# Designing a minibinder against PurS

How can a small protein hold on to a β-strand whose backbone wants hydrogen bonds while its side chains mix oily and charged groups? That is the problem posed by the target, PurS from Niabella, a subunit of phosphoribosylformylglycinamidine synthase. All the structures and binding outcomes here are computed predictions, and none has been measured.

Target sequence: MSYTVQVVIMPLKELLDPQGKAVMGGLENLGLRSVSDVRVGKNITLQVDAASGEEAKSIGEEAAKKLLANAVMEYFEVTVL

The starting design has 80 residues: SLEELRRRFEEAVEELDRKYAKHGIRFRLESFELYDDGTLEIIFKITANIAGSKEALAALFRFNQELDAAAARILEEAAQ

Predicted starting complex, target first:
């Protein structure tokens, strides 16, 4: 069966995104003083072959954990659609 | 300006989308929003078919690494 699996990856709320933090100073130099934080996220939709929705979710979770998300800096949520 | 920054992201998105379309990966900028609290939120939309192929999964991994590098570069250049 083919399943559609959504993987959402976002920076961890309690840890400042190092890219965003480093950029803040530069954005002020460009006159973009209204920007106090930059957060970069990904909304990933995967088509997977699996025997069940549970297996499809596990495939998406493994992909996110091992290949797509940085577990130190990011969190992910996986939903079978 | 934010408009110039958004344009740089759109250009990178178009380039990567063209590069990886043959691998079944489609890619666009879904959100570029500055909220009232000063947070600039940038969301990428990625669609990929990883059914039945280690090659497709490897392509998605490479794509994700290139996306991260491109985003970092664009933000670093804007900070200068």
């Amino acid at each position: 069966m083919s399943y559609t699996v959504q993987v959402v990856i976002m920076p961890l709320k309690e840890l400042l995104d190092p890219q965003g933090k480093a950029v803040m100073g530069g954005l002020e130099n460009l006159g973009l003083r209204s920007v106090s934080d930059v957060r970069v996220g990904k909304n990933i939709t995967l088509q997977v072959d699996a025997a069940s929705g549970e297996e499809a979710k596990s495939i998406g979770e493994e992909a996110a954990k091992k290949l797509l998300a940085n577990a130190v800096m990011e969190y992910f949520e996986v939903t079978v659609l | 300006s934010l408009e110039e920054l958004r344009r740089r992201f759109e250009e990178a998105v178009e380039e990567l989308d063209r590069k990886y379309a043959k691998h079944g990966i489609r890619f666009r900028l879904e959100s570029f929003e500055l909220y009232d609290d000063g947070t600039l939120e940038i969301i990428f939309k990625i669609t990929a078919n990883i059914a039945g192929s280690k090659e497709a999964l490897a392509a998605l991994f490479r794509f994700n690494q290139e996306l991260d590098a491109a985003a970092a570069r664009i933000l670093e250049e804007a900070a200068q």

In the model, the binder's second strand pairs with the target's strand from Asp37 to Gln47, and its second helix lies over neighbouring side chains. Each trial modifies the best design so far and is compared with it. Residues belong to the binder unless marked as the target's.

## 1. Ile46→Phe/Ala72→Val/Leu75→Lys

What follows from an aromatic ring on the pairing strand and a charge on the second helix? The design is far inferior by the score. Phe46 touches target Lys42 and Ile44 as isoleucine did, and Val72 has no steady partner. Lys75 largely gives up leucine's packing on target Val23 and Val38. A charge probably suits those valines poorly, though the ring may share the blame.

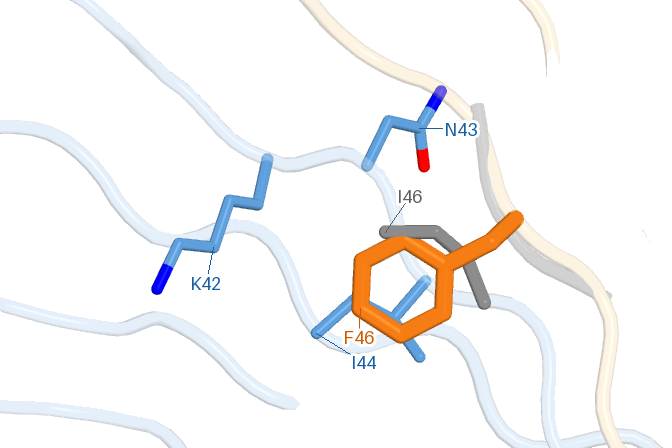
Ile46→Phe beside target Lys42, Asn43 and Ile44, with the old side chain gray, the new one orange and target residues blue. Each close-up shows one of several predicted models, with close polar atoms joined by dashes; only those that persist from model to model count as bonds in the text.

## 2. Thr39→Leu/Leu67→Met/Asp68→Gly

What happens when the second helix trades an acid for glycine? The score is about level, and the starting design stays. Gly68 loses the salt bridge to target Lys42, while Met67 packs on that lysine as leucine did. On the strand, Leu39 extends its contact from target Arg39 to Asp37 and Val38. Either the bridge matters little or the added packing offsets its loss.

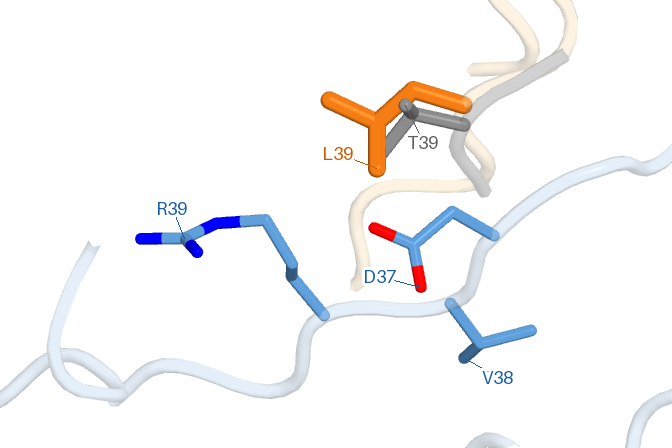
Thr39→Leu with target Asp37, Val38 and Arg39.

## 3. Leu2→Phe/Leu40→Val/Leu60→Ile

Are nonpolar side chains interchangeable here? This combination is inferior by the score. Val40 keeps its backbone bonds but packs on target Val35 instead of Val38. Phe2 in the first helix only grazes target Leu32, and Ile60 in the second loosens from target Leu68. Shape appears to matter even when the chemistry is conserved.

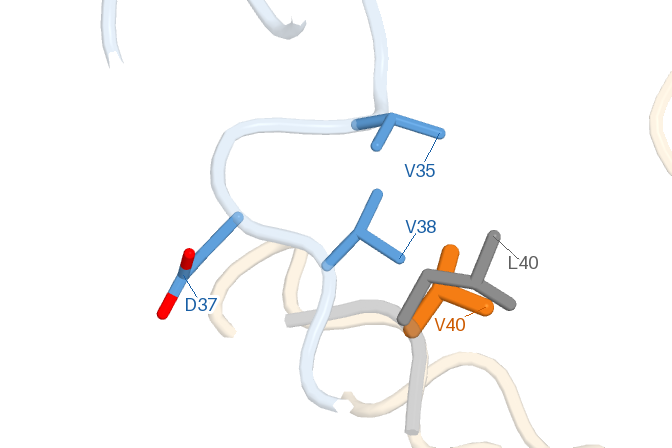
Leu40→Val with target Val35, Asp37 and Val38.

## 4. Ile43→Val/Asn49→Ala/Asn64→Leu

How does a less polar interface fare? By the score, it is inferior. Asn64, in the second helix, hydrogen-bonded to target Lys42 and the backbone of target Leu68. Leucine adds packing but cannot make those bonds, which may leave polar groups unsatisfied. The shortened strand residues also retreat, Val43 from target Met10 and Ala49 from target Gln47.

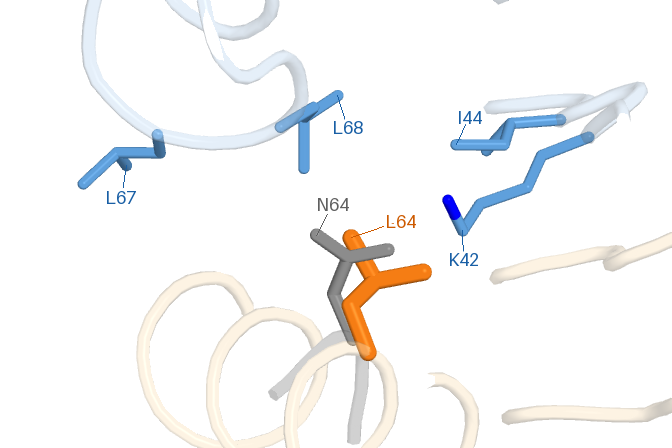
Asn64→Leu with target Lys42, Ile44, Leu67 and Leu68.

## 5. Phe44→Gln/Thr47→Ser/Ala72→Leu

What about an amide in the middle of the pairing strand? The result is inferior by the score. Gln44 preserves the backbone bonds to target Gly41 and Asn43 but loses the ring's packing on target Val40, plausibly uncovering a hydrophobic spot. Ser47 remains marginal, and Leu72's new contact with target Gln19 does not rescue the design.

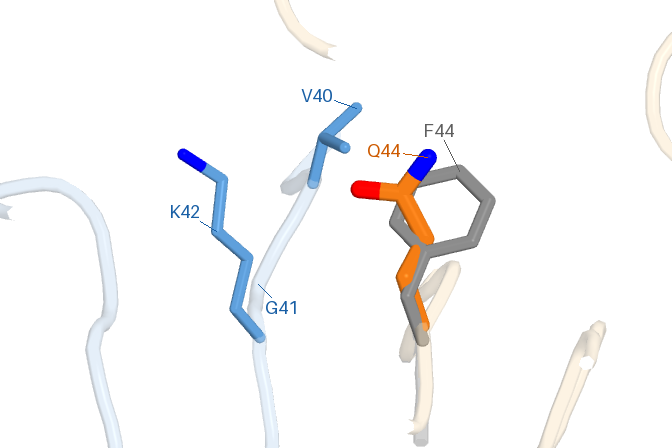
Phe44→Gln with target Val40, Gly41 and Lys42.

## 6. Gly38→Ser/Leu40→Pro/Asn64→Asp

How does the start of the pairing strand respond to different backbone preferences? The score marks this design as far inferior. Proline has no amide hydrogen to donate, and position 40 loses its bond to target Asp37. Ser38 forfeits glycine's bonds to target Ser36 and Asp37. Asp64 swaps its hydrogen bonds for a salt bridge with target Lys42, but the frayed strand probably weighs more.

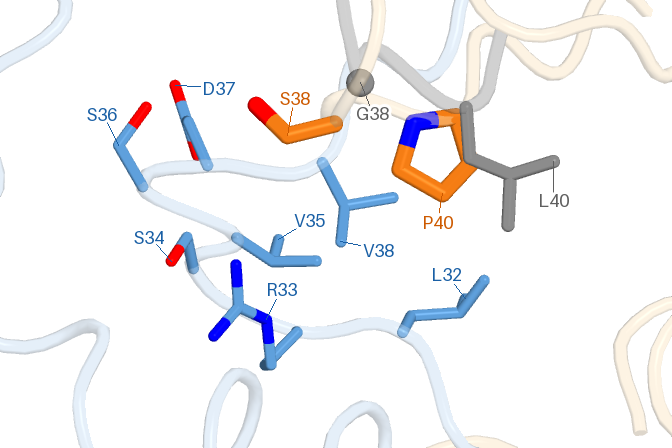
Leu40→Pro and Gly38→Ser beside the target stretch from Leu32 to Val38.

## 7. Glu30→Asn/Ala51→Leu/Leu60→Phe

What does extra bulk do in the loop after the pairing strand? This design is far inferior by the score. Leu51 still touches target Val48, but positions 48, 50 and 51 all lose their backbone bonds to target Gln47, suggesting that the larger residue pries this end open. Asn30, on the first strand, also drops the hydrogen bond to target Asn43, while Phe60 adds contact with target Ile44.

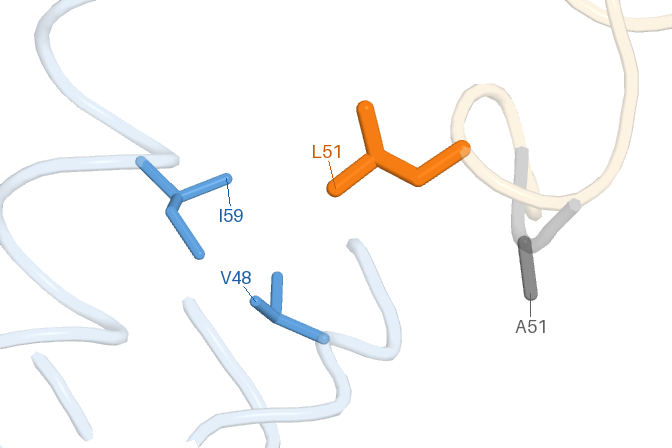
Ala51→Leu near target Val48 and Ile59, with the old binder laid onto the new pose.

## 8. Lys45→Arg/Ala48→Val/Leu75→Glu

What comes of altering the strand while making position 75 acidic? The design proves inferior by the score. Val48 gains packing on target Leu46, but Arg45 loses lysine's hydrogen bond to target Thr45 and only brushes target Asn43. Glu75 leaves target Val23 and Val38. With either charge now tried, that site seems to prefer a nonpolar residue.

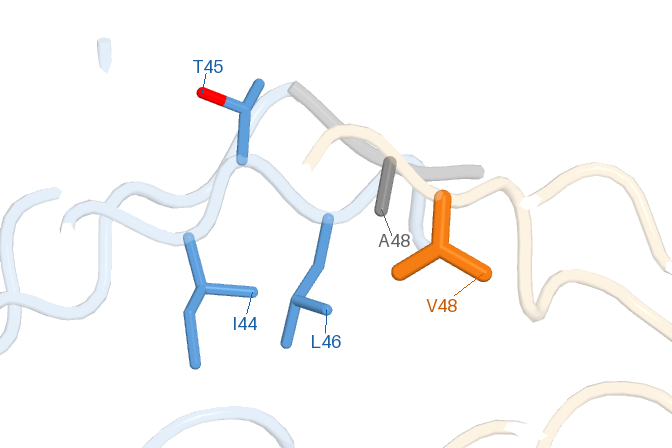
Ala48→Val with target Ile44, Thr45 and Leu46.

## 9. Leu34→Arg/Glu76→Asp/Ala78→Gln

How sensitive is the rim of the interface? The score hardly moves, so these mutations are not kept. Arg34, on the first strand, lies against target Ser34 where leucine met target Val35. Asp76 and Gln78, near the end of the second helix, give up only faint contacts, which may explain the tolerance.

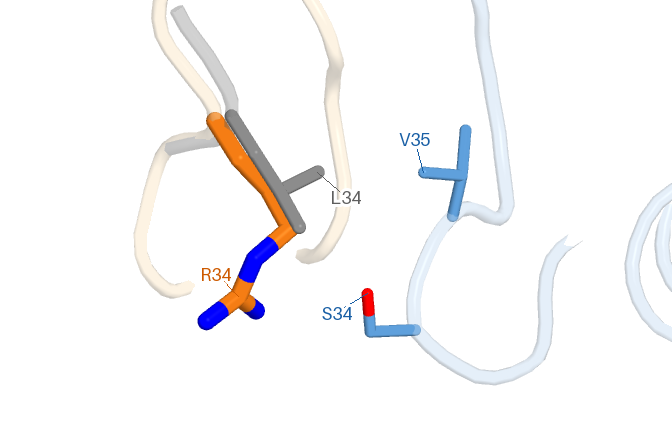
Leu34→Arg with target Ser34 and Val35.

## 10. Thr39→Asn/Leu40→Trp/Ile46→Val

What if the pairing strand grows at one position and shrinks at another? The outcome is far inferior by the score. Trp40 reaches target Leu27 and Val35 as well as Val38, yet Leu75 and Ala79 lose their packing on the target's valines, as though the ring displaced the helix. Asn39 leaves target Arg39, and Val46 no longer packs on target Lys42.

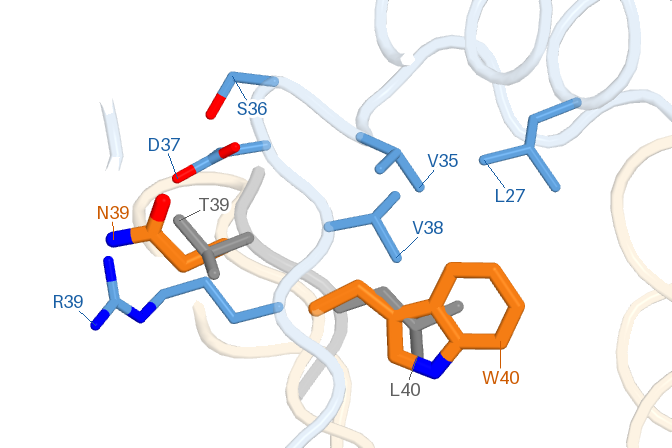
Leu40→Trp and Thr39→Asn with target Leu27 and the stretch from Val35 to Arg39.

## 11. Asp37→Leu/Ile46→Tyr/Asp68→Ser

How does tyrosine fare on the strand when two acids are also replaced? By the score, the design is far inferior. Leu37 keeps the loop's backbone bond to target Ser36, and Ser68 holds target Lys42 by a hydrogen bond instead of a salt bridge. Tyr46 retains isoleucine's partners, but Leu57 and Leu75 lose target Leu67 and Val38. Every replacement at 46 has accompanied a large drop, hinting at a close fit for isoleucine.

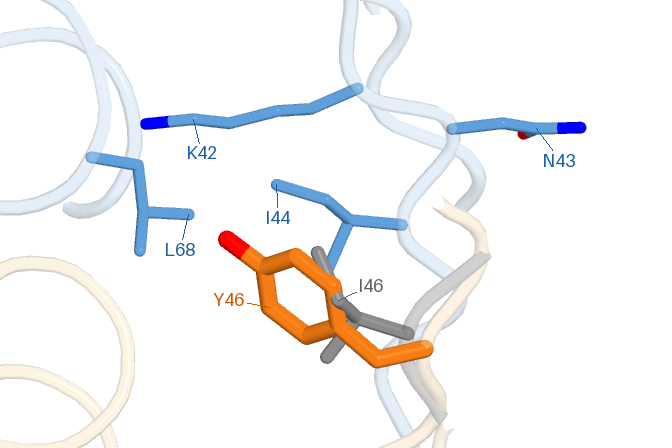
Ile46→Tyr with target Lys42, Asn43, Ile44 and Leu68.

## 12. Thr47→Glu/Ala51→Gly/Phe61→Ala

What happens with smaller residues in the loop and second helix? This design is superior by the score, and all three mutations are carried forward. Gly51 trades side-chain packing for a backbone bond to target Asp49 while keeping the one to target Gln47, and Gly52 also bonds to target Asp49. Glycine's flexibility may let the pairing run further, though its share is not isolated. Ala61 still touches target Leu67, and Glu47 remains marginal.

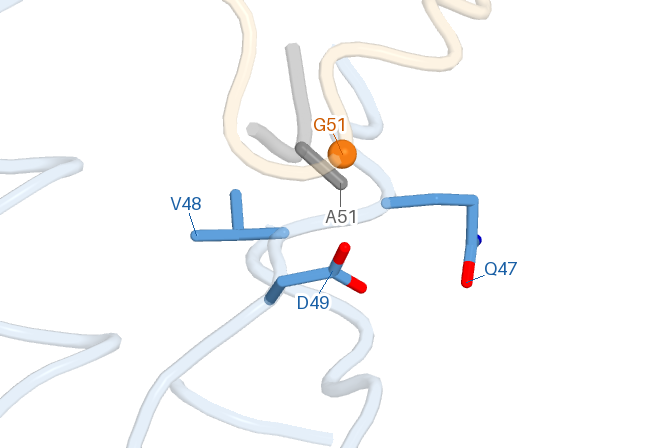
Ala51→Gly with target Gln47, Val48 and Asp49.

## 13. Lys45→Asn/Glu47→Thr/Phe63→Leu

How much do the strand's charges at 45 and 47 contribute? The score is essentially unchanged, and the best design so far stands. Asn45 loses the hydrogen bond to target Thr45 and most contact with target Asn43. Thr47 skims the target as glutamate did, and position 63 stays out of contact. Neither charge looks essential.

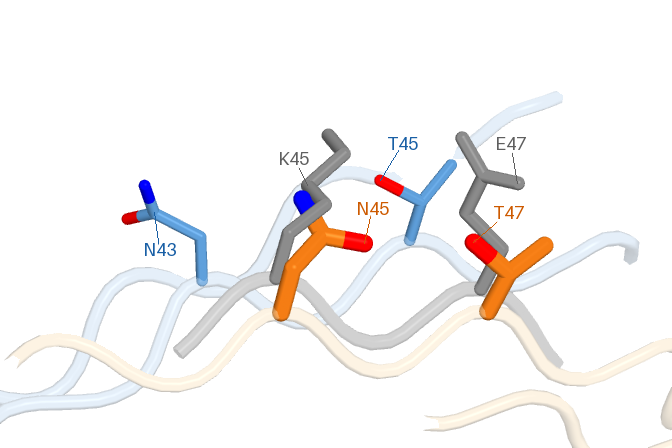
Lys45→Asn and Glu47→Thr with target Asn43 and Thr45.

## 14. Glu30→Ile/Glu47→Ile/Leu67→Tyr

What about isoleucines on both strands and a ring on the second helix? The variant is inferior by the score. Ile30 cannot hydrogen-bond to target Asn43, although Lys45 takes up that role. Ile47 remains peripheral, and Tyr67 packs on target Lys42 as leucine did. The contacts give no clear cause.

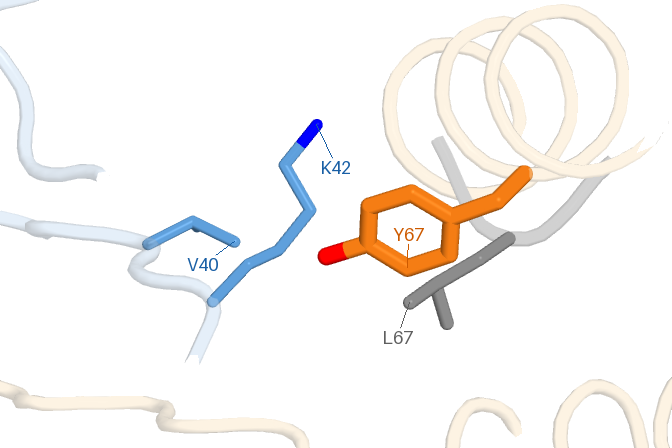
Leu67→Tyr with target Val40 and Lys42.

## 15. Ser1→Gly/Ala21→Arg/Leu57→Met

What does a longer, flexible side chain do early in the second helix? The score rates this design superior, and it becomes the best design so far. Met57 keeps leucine's contact with target Leu67 and adds target Ala63, while Ile50 regains packing on target Val48. Gly1 barely meets the target and Arg21 has no steady contact, so better hydrophobic packing is a plausible but unproven cause.

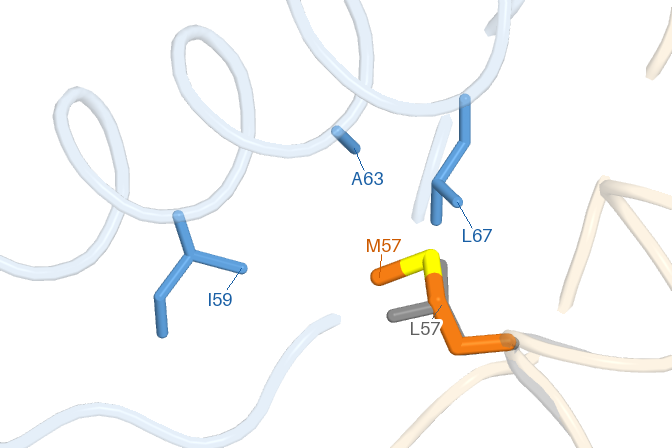
Leu57→Met with target Ile59, Ala63 and Leu67.

## 16. Glu30→Gln/Lys45→Asn/Ala58→Met

Can neutral amides stand in for charges on the two strands? The design is about equal by the score and is not adopted. Gln30 keeps the hydrogen bond to target Asn43, suggesting that reach and polarity count for more there than charge. Asn45 again loosens from the same asparagine, and Met58 finds no partner.

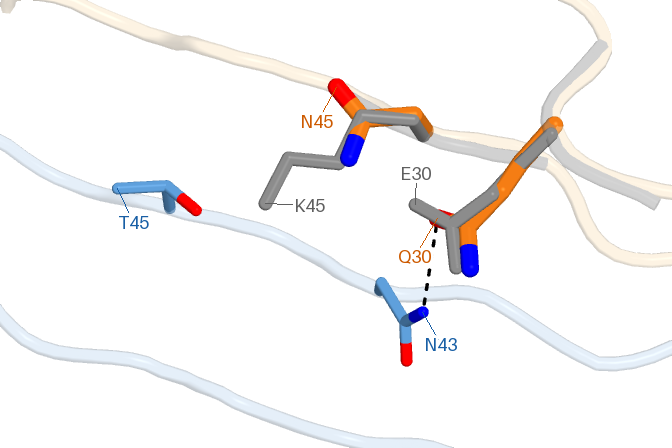
Glu30→Gln and Lys45→Asn with target Asn43 and Thr45.

## 17. Ile42→Met/Ile50→Thr/Ala78→Tyr

What follows from replacing an isoleucine in the strand and another in the loop? The result is inferior by the score. Met42 loses packing on target Val40, while Tyr78 still meets target Leu30. Thr50 gives up target Leu46 and Val48, and the loop's backbone bonds to target Gln47 and Asp49 disappear. Ile50 probably anchors that loop.

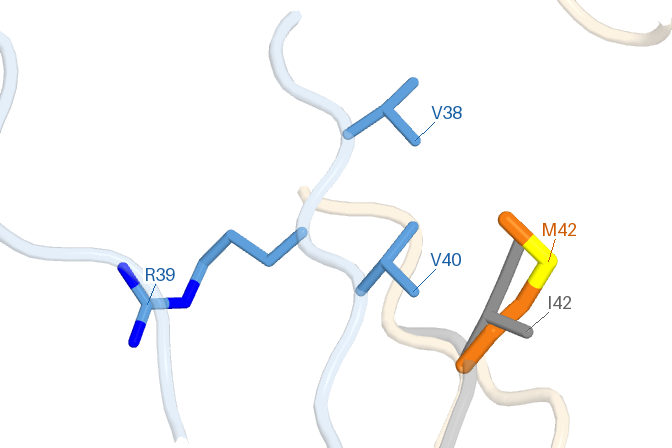
Ile42→Met with target Val38, Arg39 and Val40.

## 18. Ile42→Val/Gly52→Asn/Met57→Leu

What if position 42 shrinks, the loop gains an amide and leucine returns at 57? The score shows no real difference, so nothing is carried forward. Val42 also loses target Val40, which points toward Thr50 as the previous trial's problem. Asn52 loses its bond to target Asp49, and Leu57 no longer reaches target Ala63, weakening the case that methionine alone explained the earlier gain.

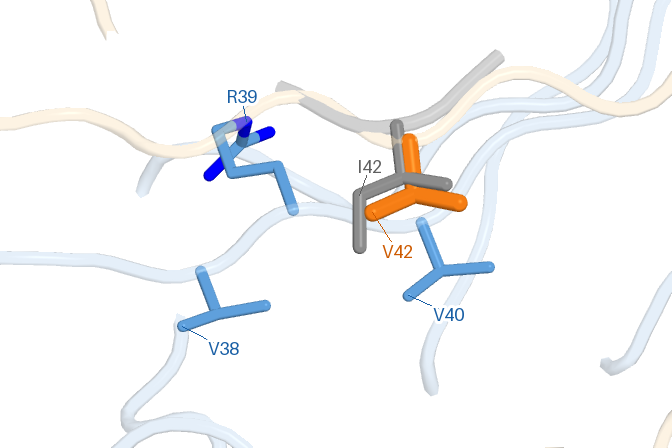
Ile42→Val with target Val38, Arg39 and Val40.

## 19. Glu30→Thr/Leu40→Tyr/Gly51→Ile

How do larger residues fare at both ends of the pairing strand? This design is far inferior by the score. Tyr40 adds target Val35, but Leu34 loses it. Ile51 packs on target Gln47, Val48 and Asp49, yet the loop's backbone bonds to that aspartate vanish. Thr30 misses target Asn43. Added bulk seems to displace existing contacts.

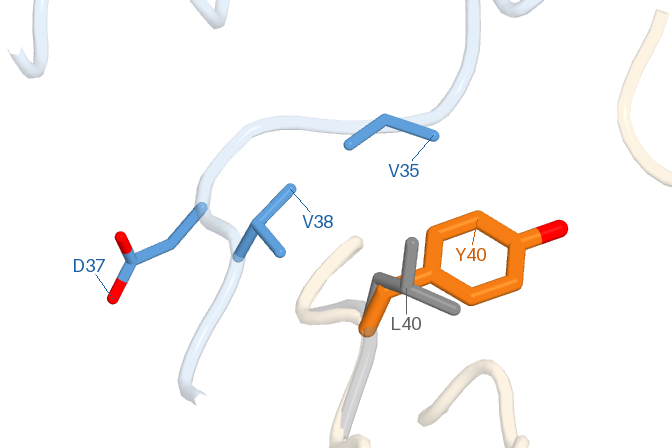
Leu40→Tyr with target Val35, Asp37 and Val38.

## What this target wants

The best design overall comes from trial 15. It carries Ser1→Gly/Ala21→Arg/Thr47→Glu/Ala51→Gly/Leu57→Met/Phe61→Ala, is superior to the start by the score, and has a confidently predicted interface.

Final sequence: GLEELRRRFEEAVEELDRKYRKHGIRFRLESFELYDDGTLEIIFKIEANIGGSKEAMAALARFNQELDAAAARILEEAAQ

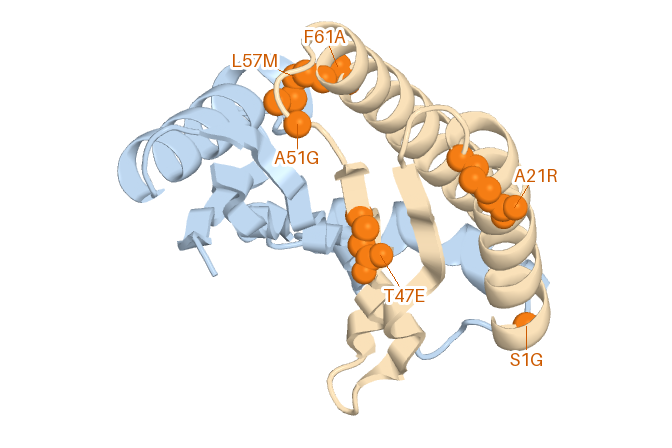
The final complex, with the target pale blue, the binder pale orange and side chains that differ from the start as orange spheres.

Because mutations came in groups, preferences at single positions are inferences. The predictions favor unbroken backbone pairing along target Ser36 to Asp49, with Gly38 at one end and a very small residue, preferably glycine, at position 51. They favor well-fitted nonpolar side chains along the way: Leu40 on target Val38, Phe44 on target Val40, Ile46 on target Lys42 and Ile44, and Ile50 on target Leu46 and Val48.

On the second helix, they favor methionine or leucine at 57, Leu60 against target Leu68, and Leu75 against target Val38. Polar groups appear useful where they have partners: Asn64 for target Lys42 and the Leu68 backbone, and glutamate or glutamine at 30 for target Asn43. The Asp68 salt bridge and the charges at 45 and 47 look negotiable.

The predictions disfavor proline in the pairing strand, aromatic rings at 40 or 46, bulk at 51, polar residues at 44 or 50, and charge at 75.